# Designing an antibody Fv against a phage protein

The target was a phage protein with this sequence: MPKTMTNKLNWKAELLKLSETVDEETDRIVVDYIKSRDIQYNNIGVTATDKFTFKDAQEIMKKIEVRLDRAVENNQKEYRVKIGDRIYNIERVYVRENERIMELSLSYAD

The starting Fv, numbered sequentially along each chain, was: VH: EVQLVESGGGLVQPGGSLRLSCAASGFTISDNYMSWVRQAPGKGLEWVANIGKSSIYTYYLDSLKGRFTISRDNAKNSLYLQMNSLRAEDTAVYYCARRVLATSRDFDPWGQGTLVTVSS VL: DIQMTQSPSSLSASVGDRVTITCRASQGISLSLAWYQQKPGKAPKLLLYAASILQSGVPSRFSGSGSGTDFTLTISSLQPEDFATYYCQQRDQTPYTFGQGTKVEIK

All structures and outcomes described here were computed, and none was tested by experiment.

## The heavy-chain loops and CDR-L1

Round 1 introduced heavy A102L + light S32A. Heavy Ala102 had rested against target Glu20 and hydrogen-bonded to it through its backbone, while light Ser32 had grazed target Ile29 and Val31. Predicted affinity was higher, and both mutations entered the parent sequence. Leu102 kept the Glu20 contacts and also reached target Leu18 and Glu78, whereas Ala32 stayed peripheral. The longer side chain probably buried more nonpolar surface, though neither mutation was tested alone.

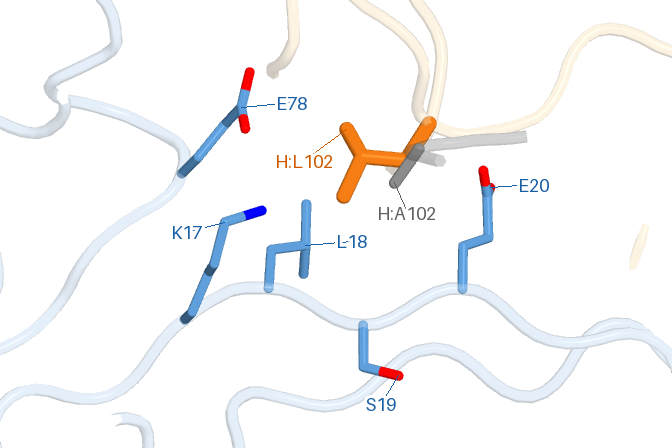
Heavy A102L, with the old side chain in gray, the new one in orange and target residues including Leu18, Glu20 and Glu78 in blue. These views use one predicted model apiece and draw its polar contacts as dashes; the text follows the consensus of the predictions, so the two can differ.

Round 2 combined heavy S54N + heavy Y59I + light L31F. Heavy Ser54 had skimmed target Glu24, and heavy Tyr59 had hydrogen-bonded to the target backbone at Glu24 and Glu25 while lying against Thr26 and Asp27. Light Leu31 had touched target Val31 and Tyr33. The variant had lower predicted affinity and was dropped. Phe31 spread over more of the target, but neither Asn54 nor Ile59 held a steady contact. Losing the tyrosine's interactions may have outweighed anything the phenylalanine added.

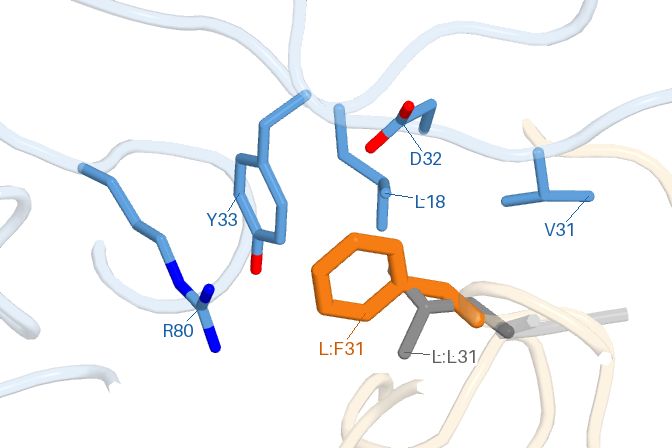
Light L31F beside target Leu18, Val31, Asp32, Tyr33 and Arg80.

Round 3 tried heavy N50G + heavy Y59S + light A32P. Heavy Asn50 had hydrogen-bonded to target Asp27, heavy Tyr59 had lined the target from Glu24 to Asp27, and light Ala32 had made only glancing contact. Predicted affinity was far lower. No reliable pose emerged, so contacts could not explain the result. Smaller side chains may have left Asp27 unsupported, and proline may have distorted CDR-L1.

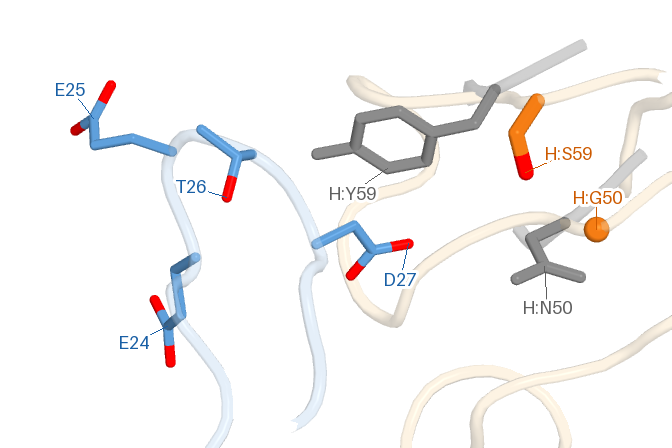
Heavy Y59S + heavy N50G with target Glu24, Glu25, Thr26 and Asp27.

Round 4 made heavy Y33F + light A32L + light Q93P. Heavy Tyr33 had leaned on target Val22 and Glu24, hydrogen-bonding to the latter. Light Ala32 had brushed target Ile29 and Val31, and light Gln93 target Arg28. Predicted affinity came out lower than for the parent sequence. Phe33 kept the packing but lost the hydrogen bond. Leu32 and Pro93 met the target more fully, yet light Leu31 came away from target Val31 and Tyr33. Either the missing hydroxyl or crowding in CDR-L1 could have been responsible.

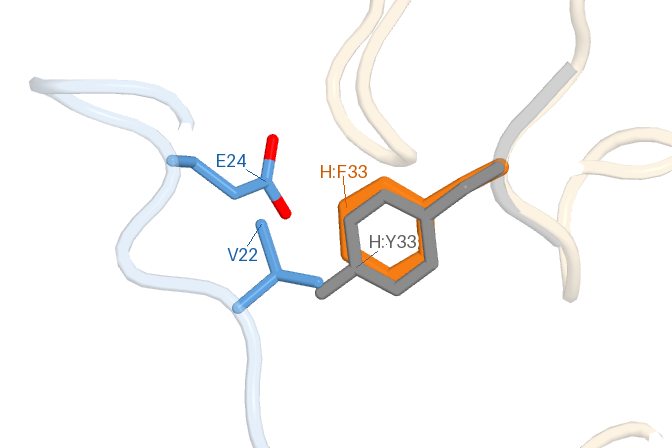
Heavy Y33F near target Val22 and Glu24, with the old binder laid onto the new pose.

## CDR-H3 and CDR-L3

Round 5 tested heavy R99K + heavy L102I + light R91L. Heavy Arg99 had held target Asp27 by a salt bridge and a hydrogen bond to its backbone. Heavy Leu102 had touched target Leu18, Glu20 and Glu78, and light Arg91 had lain against target Ile29. The result was lower predicted affinity. Lys99 kept the salt bridge without the backbone bond, Ile102 traded target Glu78 for Ser19, and Leu91 hardly reached Ile29. These small losses of fit may have added up.

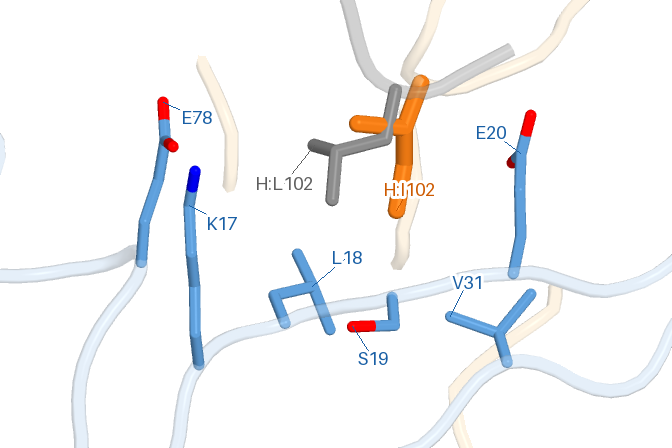
Heavy L102I among target residues including Leu18, Ser19, Glu20 and Glu78.

Round 6 brought in heavy L102K + light R91L + light D92W. Heavy Leu102 and light Arg91 had the contacts just described, and light Asp92 had gripped target Arg28 through a salt bridge and a backbone hydrogen bond. This design was far lower in predicted affinity, and its placement on the target was too uncertain to interpret. Plausible costs included putting a charge beside target Leu18 and removing the acidic partner of Arg28.

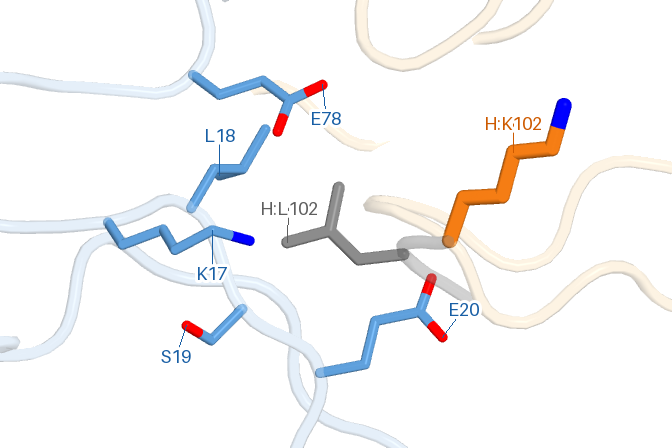
Heavy L102K with target residues including Leu18, Glu20 and Glu78.

Round 7 made a single mutation, light Y96F. The tyrosine had sat against target Asp27 and hydrogen-bonded to both its side chain and its backbone. Predicted affinity was higher, and Phe96 joined the parent sequence. The ring stayed against Asp27 without those bonds, and light Arg91 gained a backbone-to-backbone hydrogen bond with target Ile29. With heavy Asn50 and Arg99 already serving Asp27, the hydroxyl may have been dispensable, and its removal may have let CDR-L3 settle better.

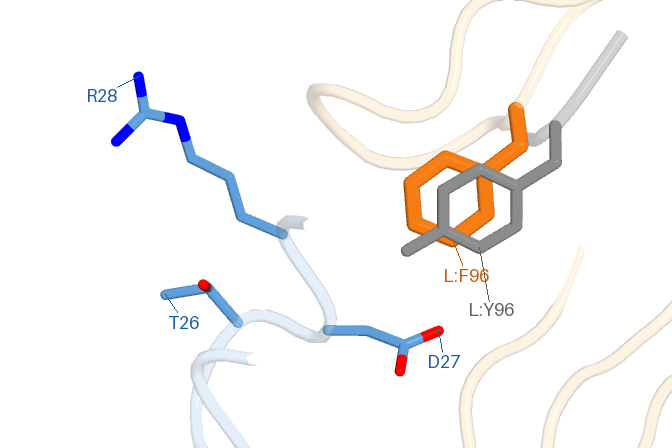
Light Y96F beside target Thr26, Asp27 and Arg28.

## The target's glutamates and the CDR-L3 edge

Round 8 applied heavy Y57K + heavy T103S + heavy D108A. Tyr57 had rested on target Glu24 and Glu25, while Thr103 and Asp108 had no lasting target contact. The combination gave higher predicted affinity, and all three mutations were carried forward. Lys57 formed a salt bridge with Glu25, whereas Ser103 and Ala108 still made no steady contact. A positive charge seemed to suit this acidic loop, but indirect effects of the CDR-H3 mutations could also have contributed.

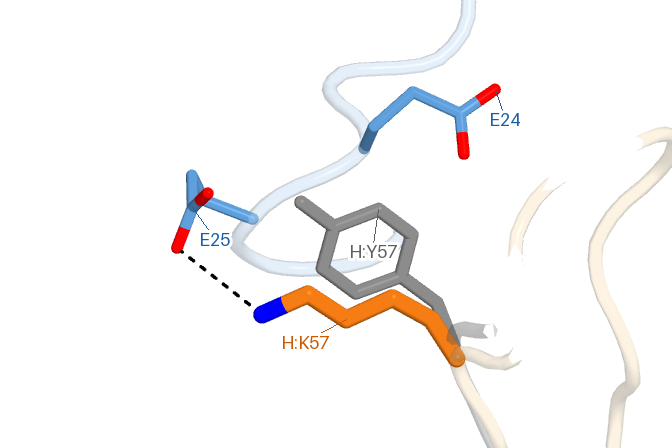
Heavy Y57K beside target Glu24 and Glu25.

Round 9 tried heavy K57Y + light R91L + light T94V. Heavy Lys57 had paired with target Glu25, and light Thr94 had grazed target Thr26. Light Arg91 by now had a salt bridge with target Glu20 as well as its Ile29 contacts. Predicted affinity was far lower. Both salt bridges disappeared and heavy Leu102 left target Glu78, although Leu91 still held Ile29 and Val94 remained marginal. Removing positive charge opposite an acidic surface was the likely cost.

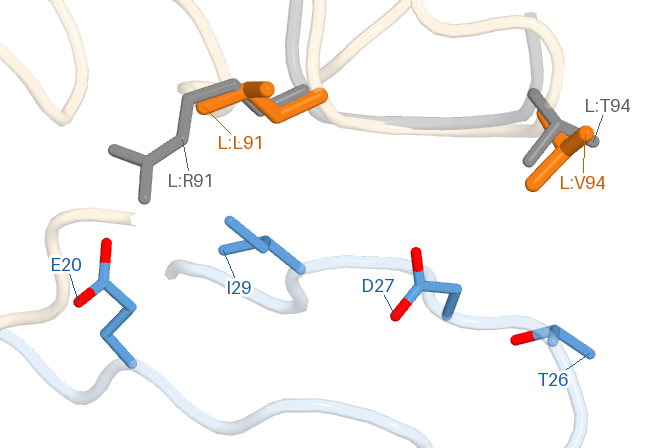
Light R91L + light T94V with target Glu20, Thr26, Asp27 and Ile29.

In round 10, heavy Y33R replaced the tyrosine that had touched target Val22 and hydrogen-bonded to target Glu24. Predicted affinity was about the same, and the parent sequence was kept. Arg33 maintained the Val22 contact and formed a salt bridge with Glu24. Meanwhile, heavy Arg99 lost its bond to the target Asp27 backbone and light Arg91 its bridge to target Glu20, so gains and losses may have cancelled.

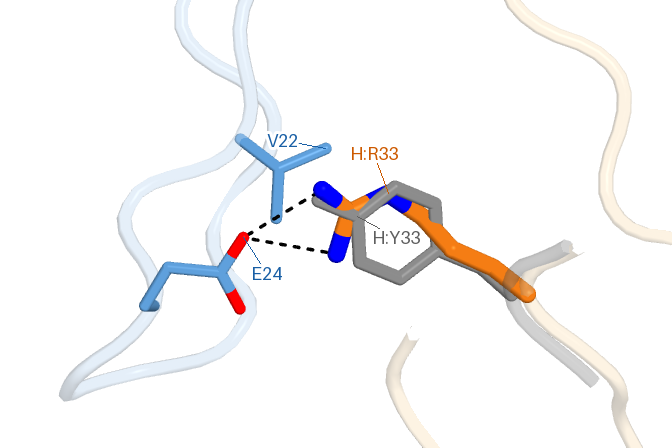
Heavy Y33R beside target Val22 and Glu24.

Round 11 tested light Q93K, at a glutamine that had only skirted target Arg28. Predicted affinity hardly moved, and the mutation was not adopted. The lysine was just as loosely engaged, which probably explained why a positive charge near the arginine mattered little.

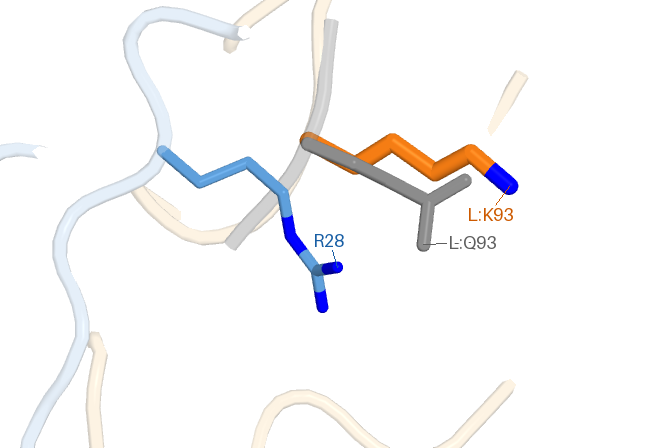
Light Q93K near target Arg28.

Round 12 paired heavy K57Y + light R91L, replacing the salt-bridge partners of target Glu25 and Glu20, respectively. Far lower predicted affinity followed. Tyr57 lay against target Glu24 and Glu25, Leu91 scarcely met target Ile29, and heavy Leu102 again lost target Glu78. A drop as large as that in round 9 therefore did not require light T94V.

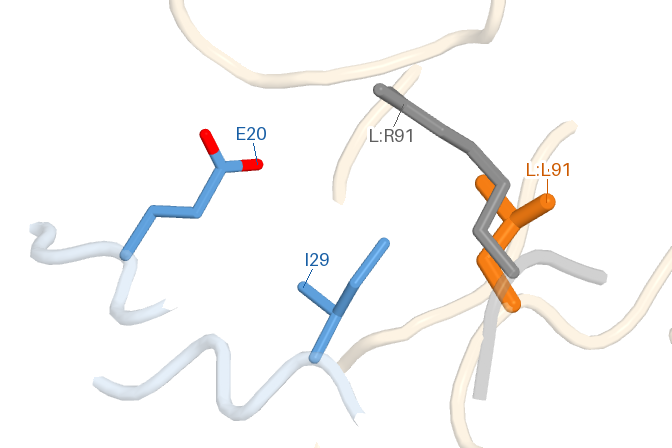
Light R91L with target Glu20 and Ile29.

Round 13 isolated light R91L, removing the arginine that had bridged to target Glu20 and held target Ile29. Predicted affinity was lower, though by less than with the pair. Leu91 preserved the packing and backbone bond at Ile29 but could not form the salt bridge, and heavy Leu101 slipped off Ile29. The site appeared to prefer a side chain offering both length and positive charge.

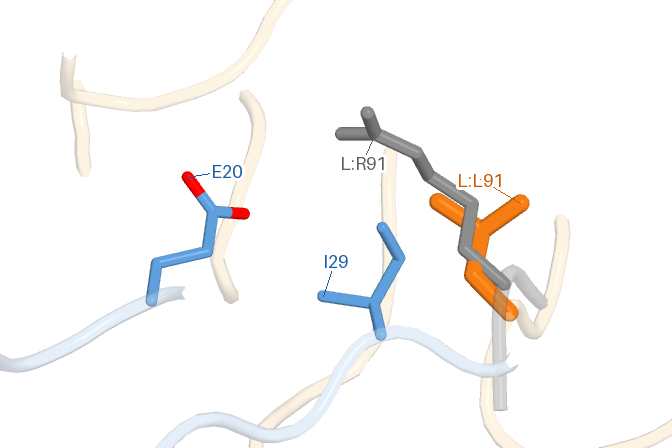
Light R91L beside target Glu20 and Ile29.

Round 14 combined heavy K57Y + light R91L + light Q93K. Heavy Lys57 and light Arg91 had bridged to target Glu25 and Glu20, and light Gln93 had brushed target Arg28. Once more, predicted affinity was far lower. Both bridges were lost, as were the contacts of heavy Leu102 with target Glu78 and of light framework Arg18 with target Asp56. Lys93 stayed at the fringe, where its charge apparently could not replace those removed.

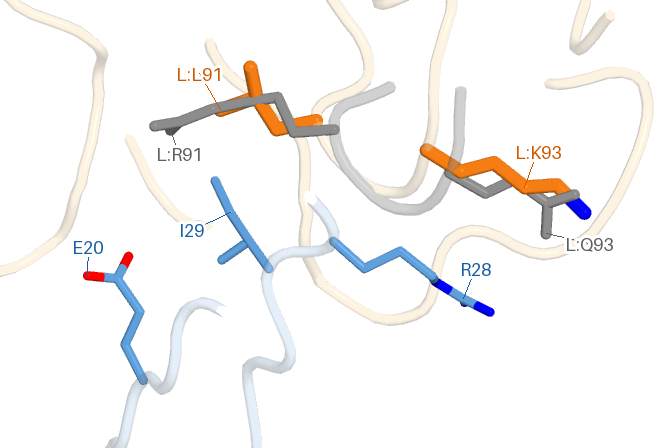
Light R91L + light Q93K with target Glu20, Arg28 and Ile29.

## The target's strands and the loop between them

Round 15 made heavy L101I, where the leucine had covered target Glu20, Val22 and Ile29. Predicted affinity was essentially unchanged, so leucine stayed. Ile101 kept Glu20 and Val22 but gave up Ile29, suggesting that this position tolerated some variation in aliphatic shape.

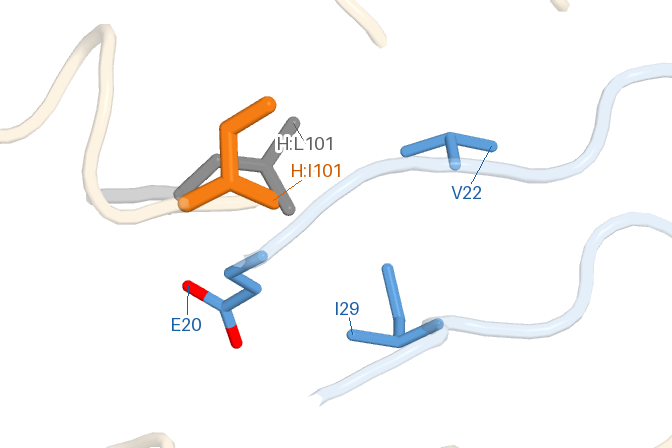
Heavy L101I with target Glu20, Val22 and Ile29.

Round 16 introduced heavy Y59V + heavy R99H. Tyr59 had bonded to the backbone of target Glu24 and rested on target Asp27, which Arg99 had held by a salt bridge and a backbone bond. The variant had far lower predicted affinity. Val59 hardly reached Asp27, and His99 lay against target Ile29 instead. The hydrogen bonds from heavy Tyr33 to Glu24 and heavy Asn50 to Asp27 also vanished, suggesting that these polar contacts depended on one another.

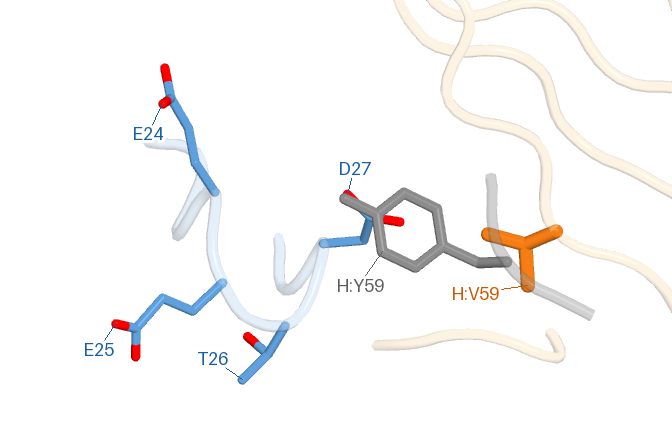
Heavy Y59V beside target Glu24, Glu25, Thr26 and Asp27.

Round 17 tried heavy K57Y + light T94V. Heavy Lys57 had bridged to target Glu25, and light Thr94 had skimmed target Thr26. Predicted affinity stayed level with that of the parent sequence, which was retained. Tyr57 settled against target Glu24 and Glu25, and Val94 made only faint contact. Tyrosine's packing could apparently stand in for the salt bridge while light Arg91 was present, although K57Y had deepened the loss when that arginine was absent. This also cautioned against crediting round 8 to lysine alone.

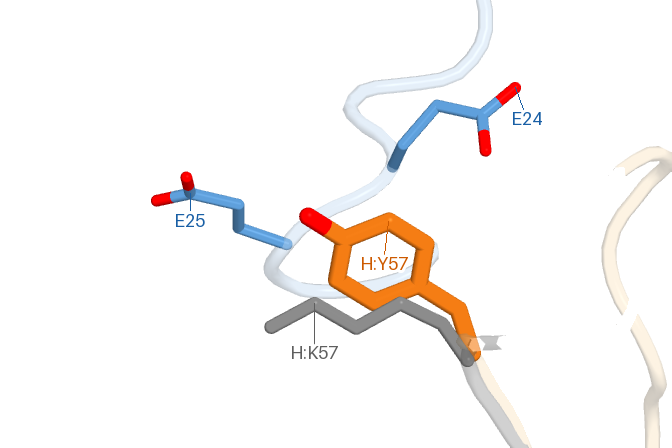
Heavy K57Y beside target Glu24 and Glu25.

Round 18 tested light L31I, at the leucine lying against target Val31 and Tyr33. Predicted affinity was lower, and the mutation was discarded. Ile31 touched the same residues, so the contacts did not explain the difference. Branching closer to the backbone may have fitted less well.

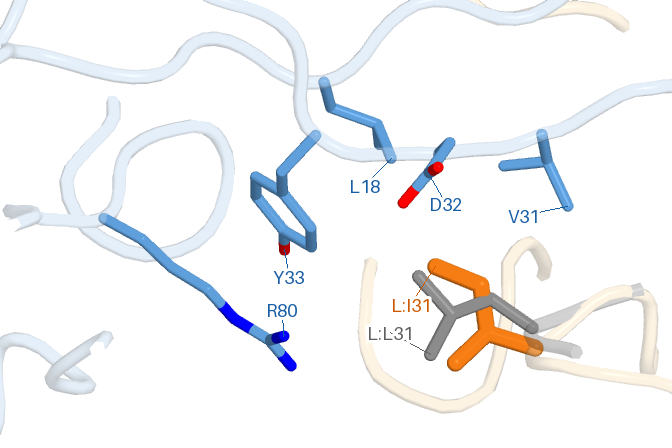
Light L31I among target residues including Val31 and Tyr33.

## The interface as a whole

The best design was the parent sequence established in round 8, carrying heavy Y57K + A102L + T103S + D108A and light S32A + Y96F. Its predicted affinity was far higher than that of the starting Fv, and its interface was modelled with moderate confidence.

Its sequence was: VH: EVQLVESGGGLVQPGGSLRLSCAASGFTISDNYMSWVRQAPGKGLEWVANIGKSSIKTYYLDSLKGRFTISRDNAKNSLYLQMNSLRAEDTAVYYCARRVLLSSRDFAPWGQGTLVTVSS VL: DIQMTQSPSSLSASVGDRVTITCRASQGISLALAWYQQKPGKAPKLLLYAASILQSGVPSRFSGSGSGTDFTLTISSLQPEDFATYYCQQRDQTPFTFGQGTKVEIK

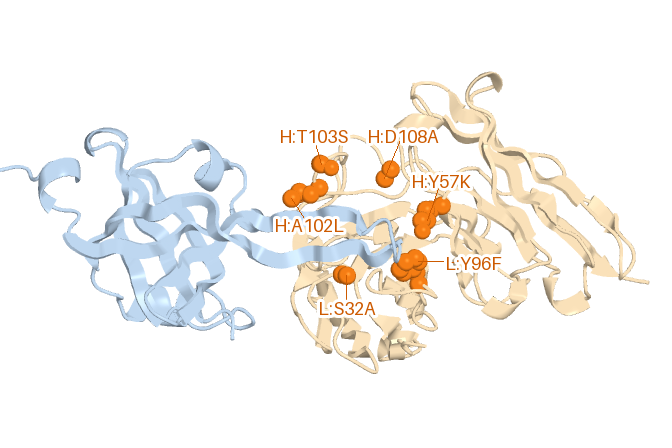
The whole final complex, with the target in pale blue, the binder in pale orange and the side chains that differ from the start as orange spheres.

The predictions favored hydrogen-bond donors and positive charges along the target's acidic stretch from Glu20 to Asp27. Heavy Asn50, Tyr59 and Arg99 surrounded target Asp27, and light Arg91 reached target Glu20 and Ile29. Heavy position 33 accepted tyrosine or arginine, and heavy position 57 appeared to accept lysine or tyrosine provided light Arg91 remained. Light Asp92 supplied the negative charge opposite target Arg28.

Elsewhere the predictions favored nonpolar side chains: phenylalanine over tyrosine at light 96, leucine over isoleucine at light 31, either leucine or isoleucine at heavy 101, and leucine at heavy 102 together with alanine at light 32.

The clearest mutation to avoid was light R91L, especially alongside heavy K57Y. Designs that shrank heavy Tyr59, replaced heavy Arg99 or Leu102, or put leucine or proline at light 32 also had lower predicted affinity, although those mutations were only ever tested in combination.